The starting design was a 120-residue nanobody, modelled with all three CDR loops and part of its framework against a mostly loop-built face of ubiquitin-like protein 5.

Target sequence: MIEVVCNDRLGKKVRVKCNTDDTIGDLKKLIAAQTGTHWSKIVLKKWYTIFKDHISLGDYEIHDGMNLELYYQ

Starting nanobody: QVQLVESGGGLVQAGGSLRLSCAASGSIPSDAFLGWYRQAPGKQREVVATSYSEDRTYYADSVKGRFTISRDNDKNTVDLQMNNLKPEDTADYYCRALVFDPRDDDTIYWGQGTQVTVSS

Here is the predicted structure of the unmutated complex.
């Protein structure tokens, strides 16, 4: 169980408890549940990388307390 | 395609130091995530340290303050300096690279591992 902090463009933080075995798609669904947004409209990125839905958080080296950038399309 | 080869493992007394090195066969992009993992007998492989860039890193709590990851993009290497070693650091240590491709899938490469044994 880890906590990931997703920061949107307005400076709002969405804090999500999840597992490293969860995929980026799974994380988007958790965010959608907290924000009322449809998960398919969520884009997650860090630095130069847009994260792909089928890859796990652990495989992307996303660890406890990491900040991700949250965008809505 | 990238091949990763670890070196620097061995037998060391508790309190000692080792430096592990991982050499890549090809150019590693500067945005690739490089890391060191370890696996002790009968346990799952665990992350030890991650280099997201030359100045962005992650360390497992069990190694913070004792281990330092560093990368050299010109030499295509990522090293792990291990200080104040403890018997519980005994494991096979694996180098890992995650290479991003915006037009295709992202790819994970693993090394074959190097054994570290810390005697009490």
């Amino acid at each position: 169980m880890i906590e990931v902090v997703c920061n949107d463009r307005l400076g709002k933080k969405v804090r999500v408890k999840c597992n490293t075995d969860d995929t980026i798609g799974d994380l988007k669904k958790l965010i959608a549940a907290q924000t009322g947004t449809h998960w398919s409209k969520i884009v997650l990125k860090k630095w130069y990388t847009i994260f792909k839905d089928h890859i796990s958080l652990g495989d992307y080296e996303i660890h406890d307390g990491m900040n991700l950038e949250l965008y809505y399309q | 395609q990238v091949q990763l080869v670890e070196s620097g493992g061995g037998l060391v007394q508790a309190g000692g130091s080792l430096r592990l090195s991982c050499a890549a066969s090809g150019s590693i992009p500067s945005d690739a995530f490089l890391g060191w993992y370890r696996q002790a007998p009968g346990k799952q492989r665990e992350v030890v340290a991650t280099s997201y860039s030359e100045d962005r890193t992650y360390y497992a709590d069990s190694v913070k303050g004792r281990f330092t990851i560093s990368r050299d993009n010109d030499k295509n290497t990522v090293d792990l300096q291990m200080n104040n070693l403890k018997p519980e650091d005994t494991a096979d240590y694996y180098c890992r690279a995650l290479v991003f491709d915006p037009r295709d899938d992202d790819t994970i490469y693993w090394g074959q591992g190097t054994q570290v044994t810390v005697s009490s």

Numbering runs sequentially along each chain, without an antibody scheme. All structures and outcomes were computed, and none was checked by experiment.

The nanobody's Tyr37, Thr50 and Arg96 surrounded the target's Glu61 with hydrogen bonds and a salt bridge, and Arg96 also paired with target Asp59. Binder Phe33, Tyr52 and Arg56 lay against the target's Trp47, while Phe33, Leu98 and Phe100 covered its Tyr60. An acidic stretch of CDR3 faced the target's Lys52 and His54. Each round applied swaps to the nanobody's working design, the best so far, and was judged against it.

Round 1 combined E54D and D106W, and the predicted effect was strongly negative. Binder Glu54 had no steady contact, but Asp106 had formed a salt bridge with target Lys52 and a hydrogen bond to Tyr60. Tryptophan cannot supply that charge, though with no reliable pose for the variant, the cause stayed uncertain.

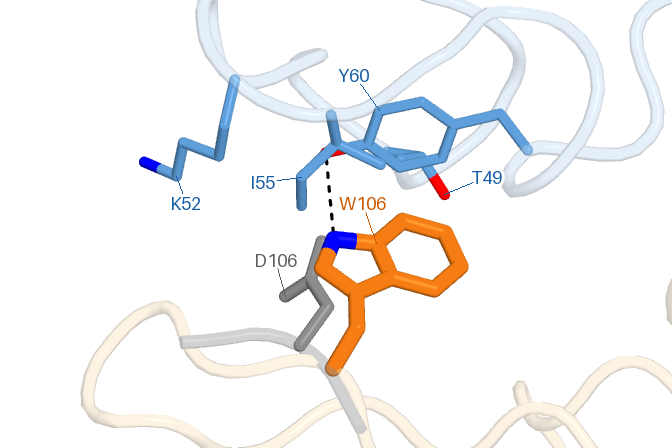
D106W beside target Thr49, Lys52, Ile55 and Tyr60, with the old side chain gray, the new one orange and target residues blue. Dashes in these pictures mark polar contacts in a single prediction; a bond that most other predictions lack is treated as absent in the text.

Pairing S53P with D106W in round 2 also had a large negative predicted effect. Binder Ser53 had made no lasting contact, and the Asp106 salt bridge was again removed. The variant could not be placed with confidence, so neither swap could be judged alone.

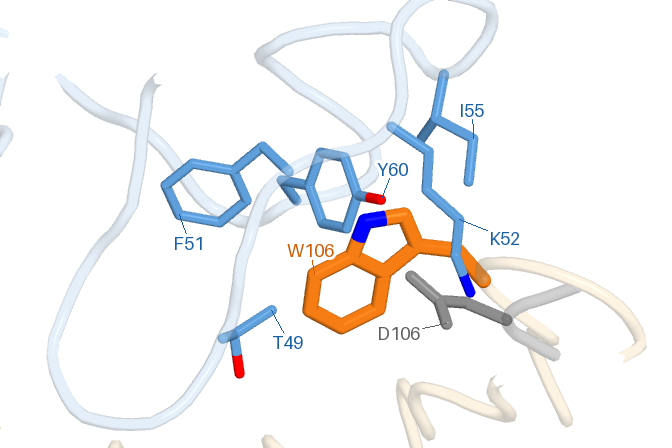
D106W laid onto the earlier pose, near target Phe51, Lys52, Ile55 and Tyr60.

For Y52R and R56M, in round 3, the predicted effect was sharply negative. Binder Tyr52 had packed against target Trp47, Glu61 and Met66 and hydrogen-bonded to the Glu61 backbone, while Arg56 leaned on Trp47. No dependable pose emerged, perhaps because a flexible arginine replaces a flat ring poorly here.

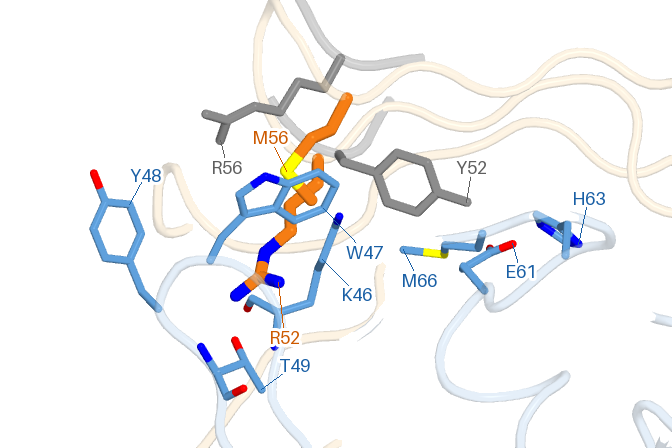
Y52R and R56M laid onto the earlier pose, around target Trp47, Glu61, His63 and Met66.

Round 4 brought F100R and D106N, with a heavily negative predicted effect. Binder Phe100 had rested on target Thr49 and Tyr60. Together the swaps added a positive charge and removed a negative one near target Lys52, which may explain why the complex no longer settled.

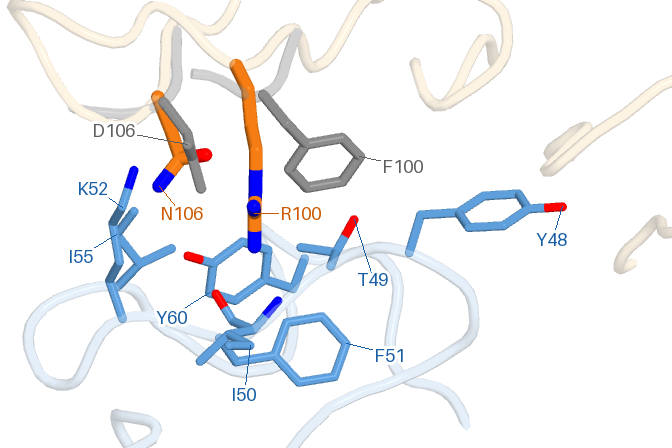
D106N and F100R laid onto the earlier pose, by target Thr49, Lys52 and Tyr60.

D31I and F33M followed in round 5, and their predicted effect was strongly negative. Binder Asp31 had no stable partner, whereas Phe33 touched target Trp47, Tyr60 and Glu61 at once. Methionine is hydrophobic but lacks a ring to bridge those aromatics, a possible reason the pose became uncertain.

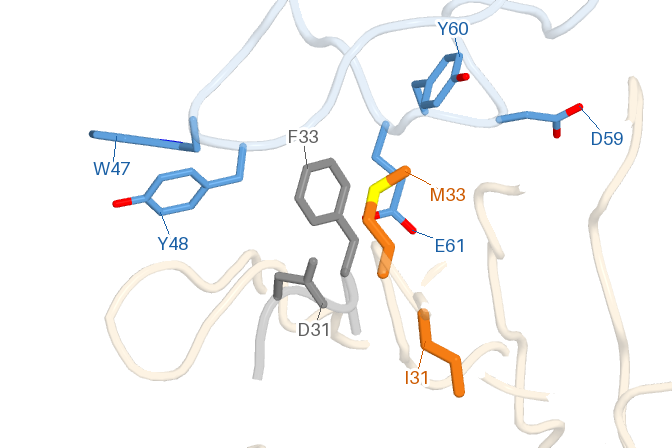
F33M and D31I near target Trp47, Tyr60 and Glu61.

In round 6, T50H, Y58N and R96P had a plainly negative predicted effect. Binder Thr50 and Arg96 had both held target Glu61, and Tyr58 had lain against His63. Proline offers neither charge nor a hydrogen-bond donor, so the network around Glu61 probably suffered, although no trustworthy pose showed this.

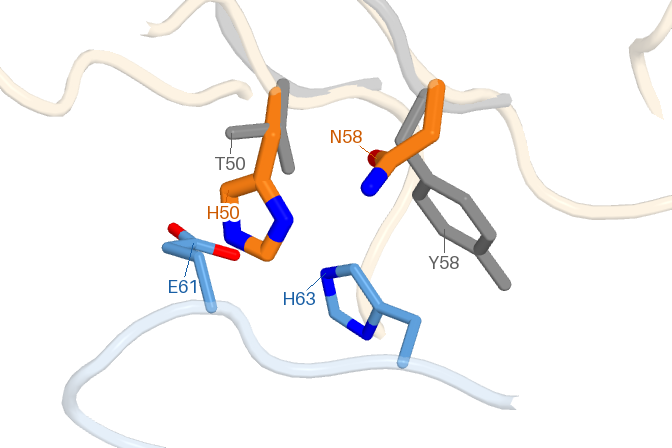
Y58N and T50H laid onto the earlier pose, beside target Glu61 and His63.

The predicted effect of round 7's Y58D, F100W and D106E was very negative. The binder lost the ring that met target His63, while the side chains at Thr49 and Lys52 grew larger. Without a credible pose, lost packing could not be distinguished from crowding.

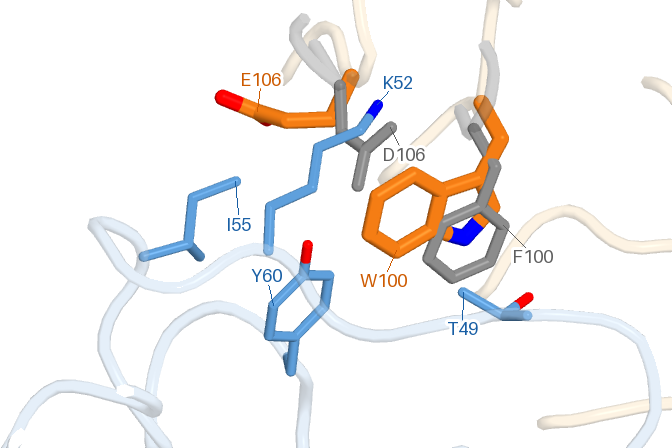
D106E and F100W laid onto the earlier pose, near target Thr49, Lys52, Ile55 and Tyr60.

Round 8 combined D31N and S53P, and the predicted effect was strongly positive. Neither binder position had held a steady contact, but now Asn31 hydrogen-bonded to target Thr49 and Pro53 packed against Trp47. Binder Glu54 also reached Trp47, Phe33 reached Phe51, and Tyr52 bonded to His63, although Phe33 and Tyr52 gave up packing on Glu61, and Tyr52 on Met66. Proline may have stiffened CDR2 while offering its ring to the indole, but it had not sufficed in round 2, and the credit belongs to the pair. Both swaps entered the working design.

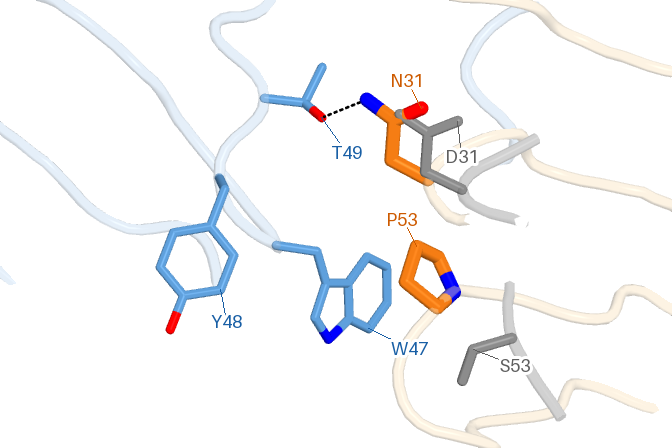
D31N and S53P beside target Trp47, Tyr48 and Thr49.

With D101P and D106E in round 9, the predicted effect was strongly negative. Binder Asp101 had made a backbone hydrogen bond to target Lys52, while Pro101 made no steady contact. Glu106 kept the salt bridge to Lys52 and the bond to Tyr60 but left Ile55, and the Asn31 bond to Thr49 disappeared. Keeping the charge was not enough, possibly because proline reshaped CDR3.

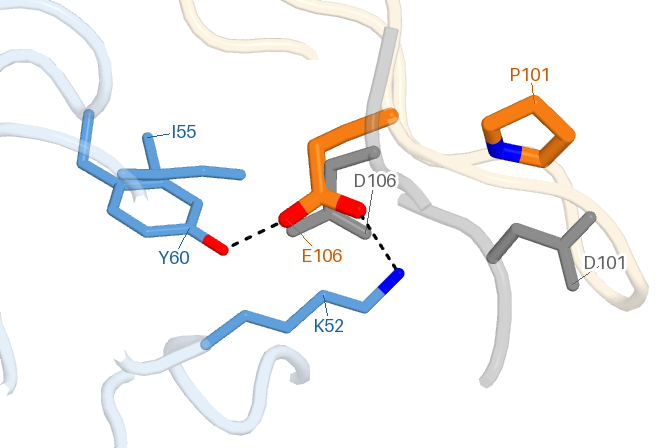
D106E and D101P near target Lys52, Ile55 and Tyr60.

Round 10 tried T50D, Y52F and Y58I, for a large negative predicted effect and no convincing pose. An aspartate replacing binder Thr50 would face target Glu61 with like charge. Phenylalanine also lacks the hydroxyl of Tyr52, which had bonded to the Glu61 backbone and His63, and isoleucine removed the ring beside His63.

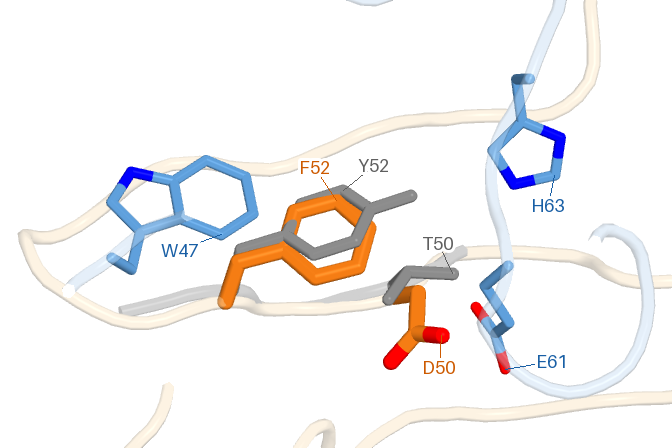
Y52F and T50D laid onto the earlier pose, by target Trp47, Glu61 and His63.

Y58T, D101E and I108A made up round 11, whose predicted effect was severely negative. Binder Tyr58 had covered target His63, Asp101 had bonded through its backbone to Lys52, and Ile108 had touched Asp59. Shrinking two packing residues may have cost too much surface, but the pose was too uncertain to tell.

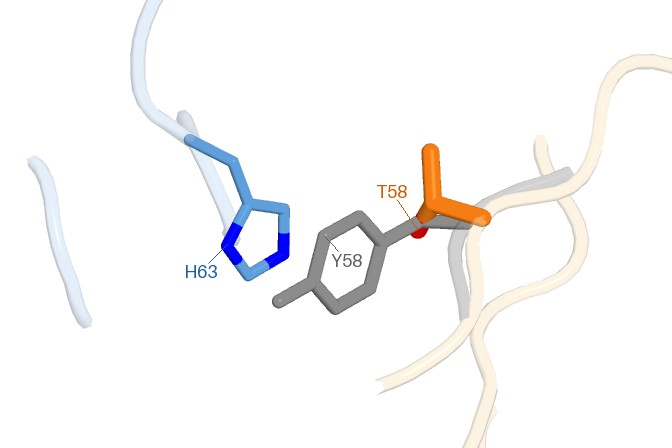
Y58T laid onto the earlier pose, next to target His63.

In round 12, D104N and D105E had a neutral predicted effect and were not retained. Binder Asn104 kept the backbone hydrogen bond to target Lys52, which needs no particular side chain, and the longer Glu105 bonded to His54 just as aspartate had.

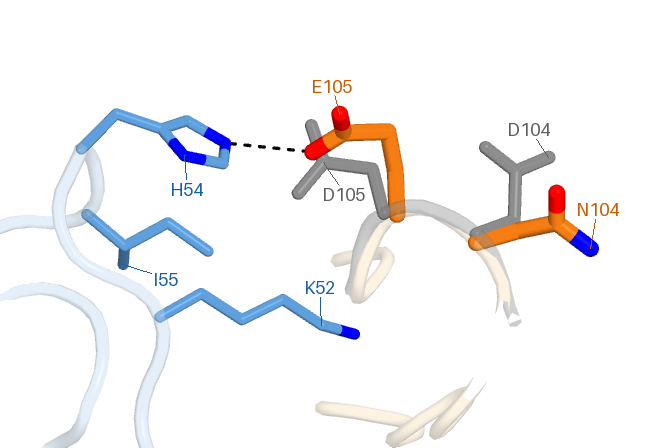
D105E and D104N beside target Lys52, His54 and Ile55.

Round 13 introduced R56S and D105S, with a clearly positive predicted effect. Binder Ser56 still packed on target Trp47, Ser105 lost the bond to His54, and Tyr52 regained Met66. These contacts do not readily explain the gain, though shedding a long, mobile arginine may have eased the fit of CDR2. Both serines were carried forward.

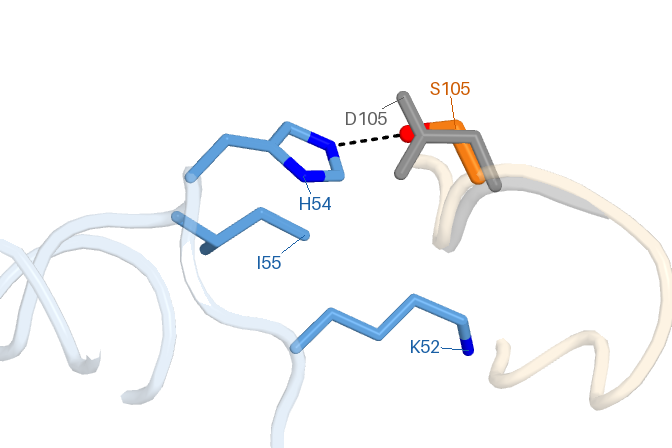
D105S near target Lys52, His54 and Ile55.

The predicted effect of R96K and S105R in round 14 was negligible, and the working design stood. Like arginine, binder Lys96 formed a salt bridge with target Glu61 and bonded to the Asp59 backbone, suggesting that either basic residue serves. Arg105 only grazed Lys52, where Ser105 had no steady partner.

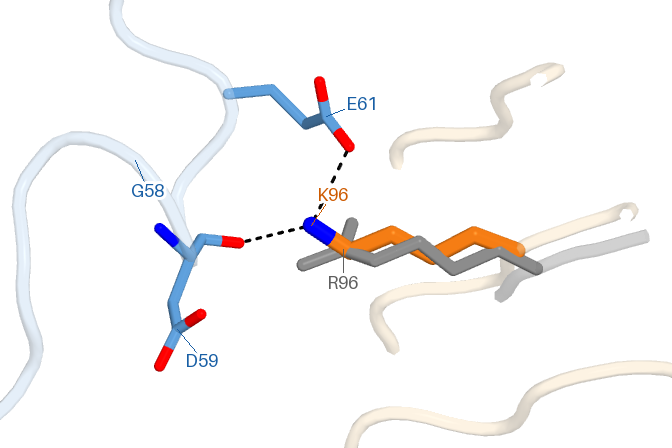
R96K beside target Gly58, Asp59 and Glu61.

Round 15 combined P53K, E54A and F100L, and the predicted effect was strongly negative. Binder Pro53 and Glu54 had both lain against target Trp47, and Phe100 against Thr49, Phe51 and Tyr60. Disturbing both aromatic patches at once could explain the lack of a reliable pose.

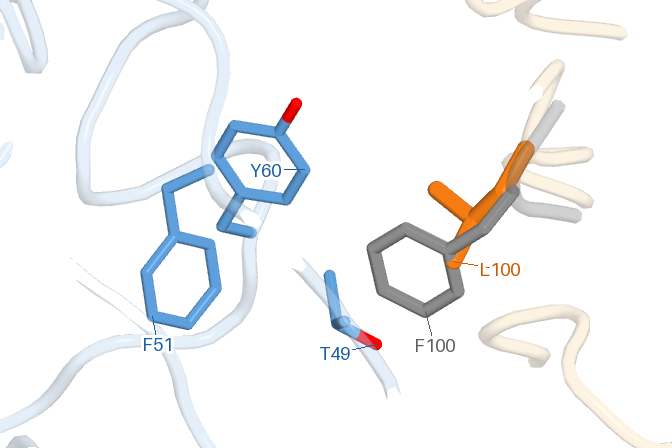
F100L near target Thr49, Phe51 and Tyr60.

For P53A, L98Y and I108A in round 16, the predicted effect was likewise very negative. Alanines reduced the binder surface available to target Trp47 and Asp59, and tyrosine may have been too bulky where Leu98 met Tyr60. The variant's placement was too doubtful to separate these possibilities.

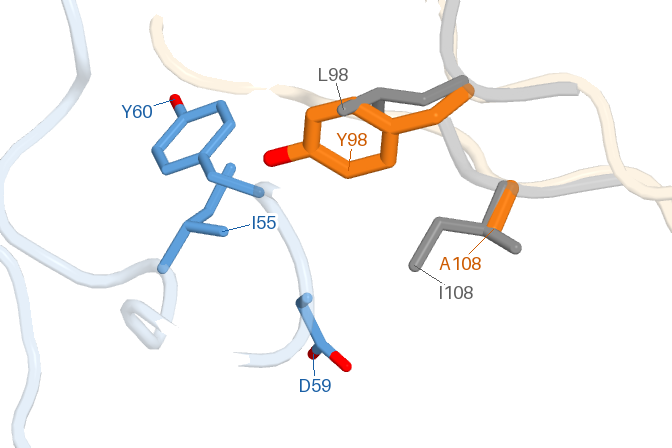
L98Y and I108A laid onto the earlier pose, by target Ile55, Asp59 and Tyr60.

Round 17 brought E54D, S105D and D106W, and the predicted effect was clearly positive, so all three were kept. Binder Asp54 added target Tyr48 to its packing on Trp47. Trp106 gave up the aspartate's salt bridge but spread across Thr49, Lys52, Ile55 and Tyr60, keeping a hydrogen bond to Tyr60. The restored Asp105 took over the salt bridge to Lys52 and bonded to His54.

The round 1 variant had those same three residues and differed only in lacking D31N, S53P and R56S. Their value therefore depended on the rest of the binder, perhaps because the altered CDR1 and CDR2 seated it in a way that accommodated the tryptophan.

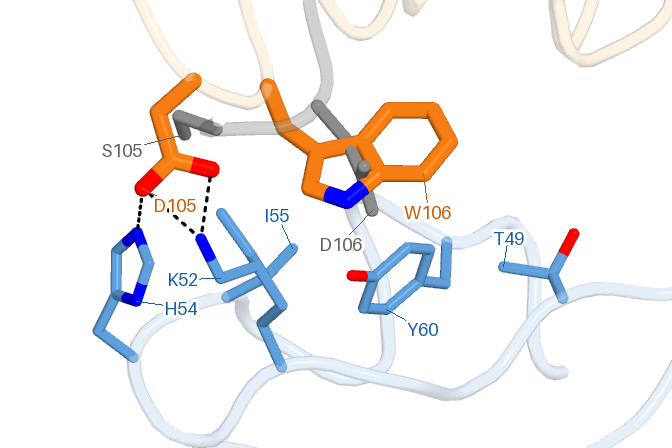
D106W and S105D beside target Thr49, Lys52, His54, Ile55 and Tyr60.

This was the best design overall, carrying D31N, S53P, E54D, R56S and D106W, with a confidently modelled interface predicted to be far better than the starting one.

Final nanobody: QVQLVESGGGLVQAGGSLRLSCAASGSIPSNAFLGWYRQAPGKQREVVATSYPDDSTYYADSVKGRFTISRDNDKNTVDLQMNNLKPEDTADYYCRALVFDPRDDWTIYWGQGTQVTVSS

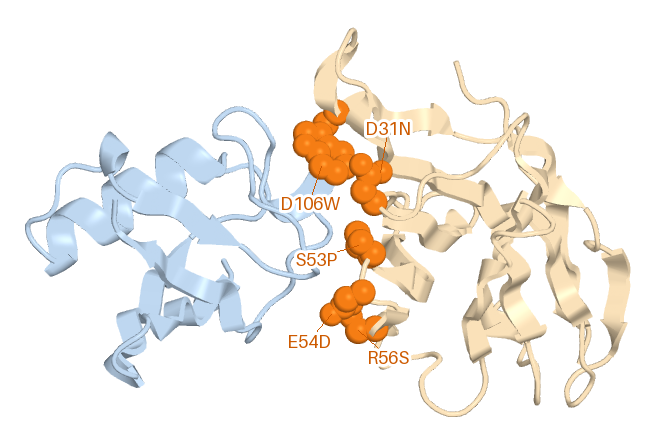
The final complex, with the target pale blue, the binder pale orange and the side chains that differ from the start shown as orange spheres.

The predictions favor a binder that meets the target's Glu61 and Asp59 with a basic residue at position 96, supported at Glu61 by the hydroxyls of Tyr37 and Thr50. At the target's Trp47 they favor the rings of binder Phe33, Tyr52 and Pro53, with short polar side chains at 54 and 56. Target His63 and Met66 suit the aromatic face of binder Tyr58, and target Tyr60 suits Phe33 and Leu98. Target Lys52 is best met by a nearby carboxylate, such as binder Asp105, with tryptophan at 106 favored only once the CDR1 and CDR2 swaps are in place.

The predictions argue against an acid at binder position 50, proline at 96 or 101, and loss of the rings at 33, 52 or 58. They also counsel keeping Phe100, although it was not among the final contacts. Each of these cautions comes from swaps made in combination, so none is established for a single position.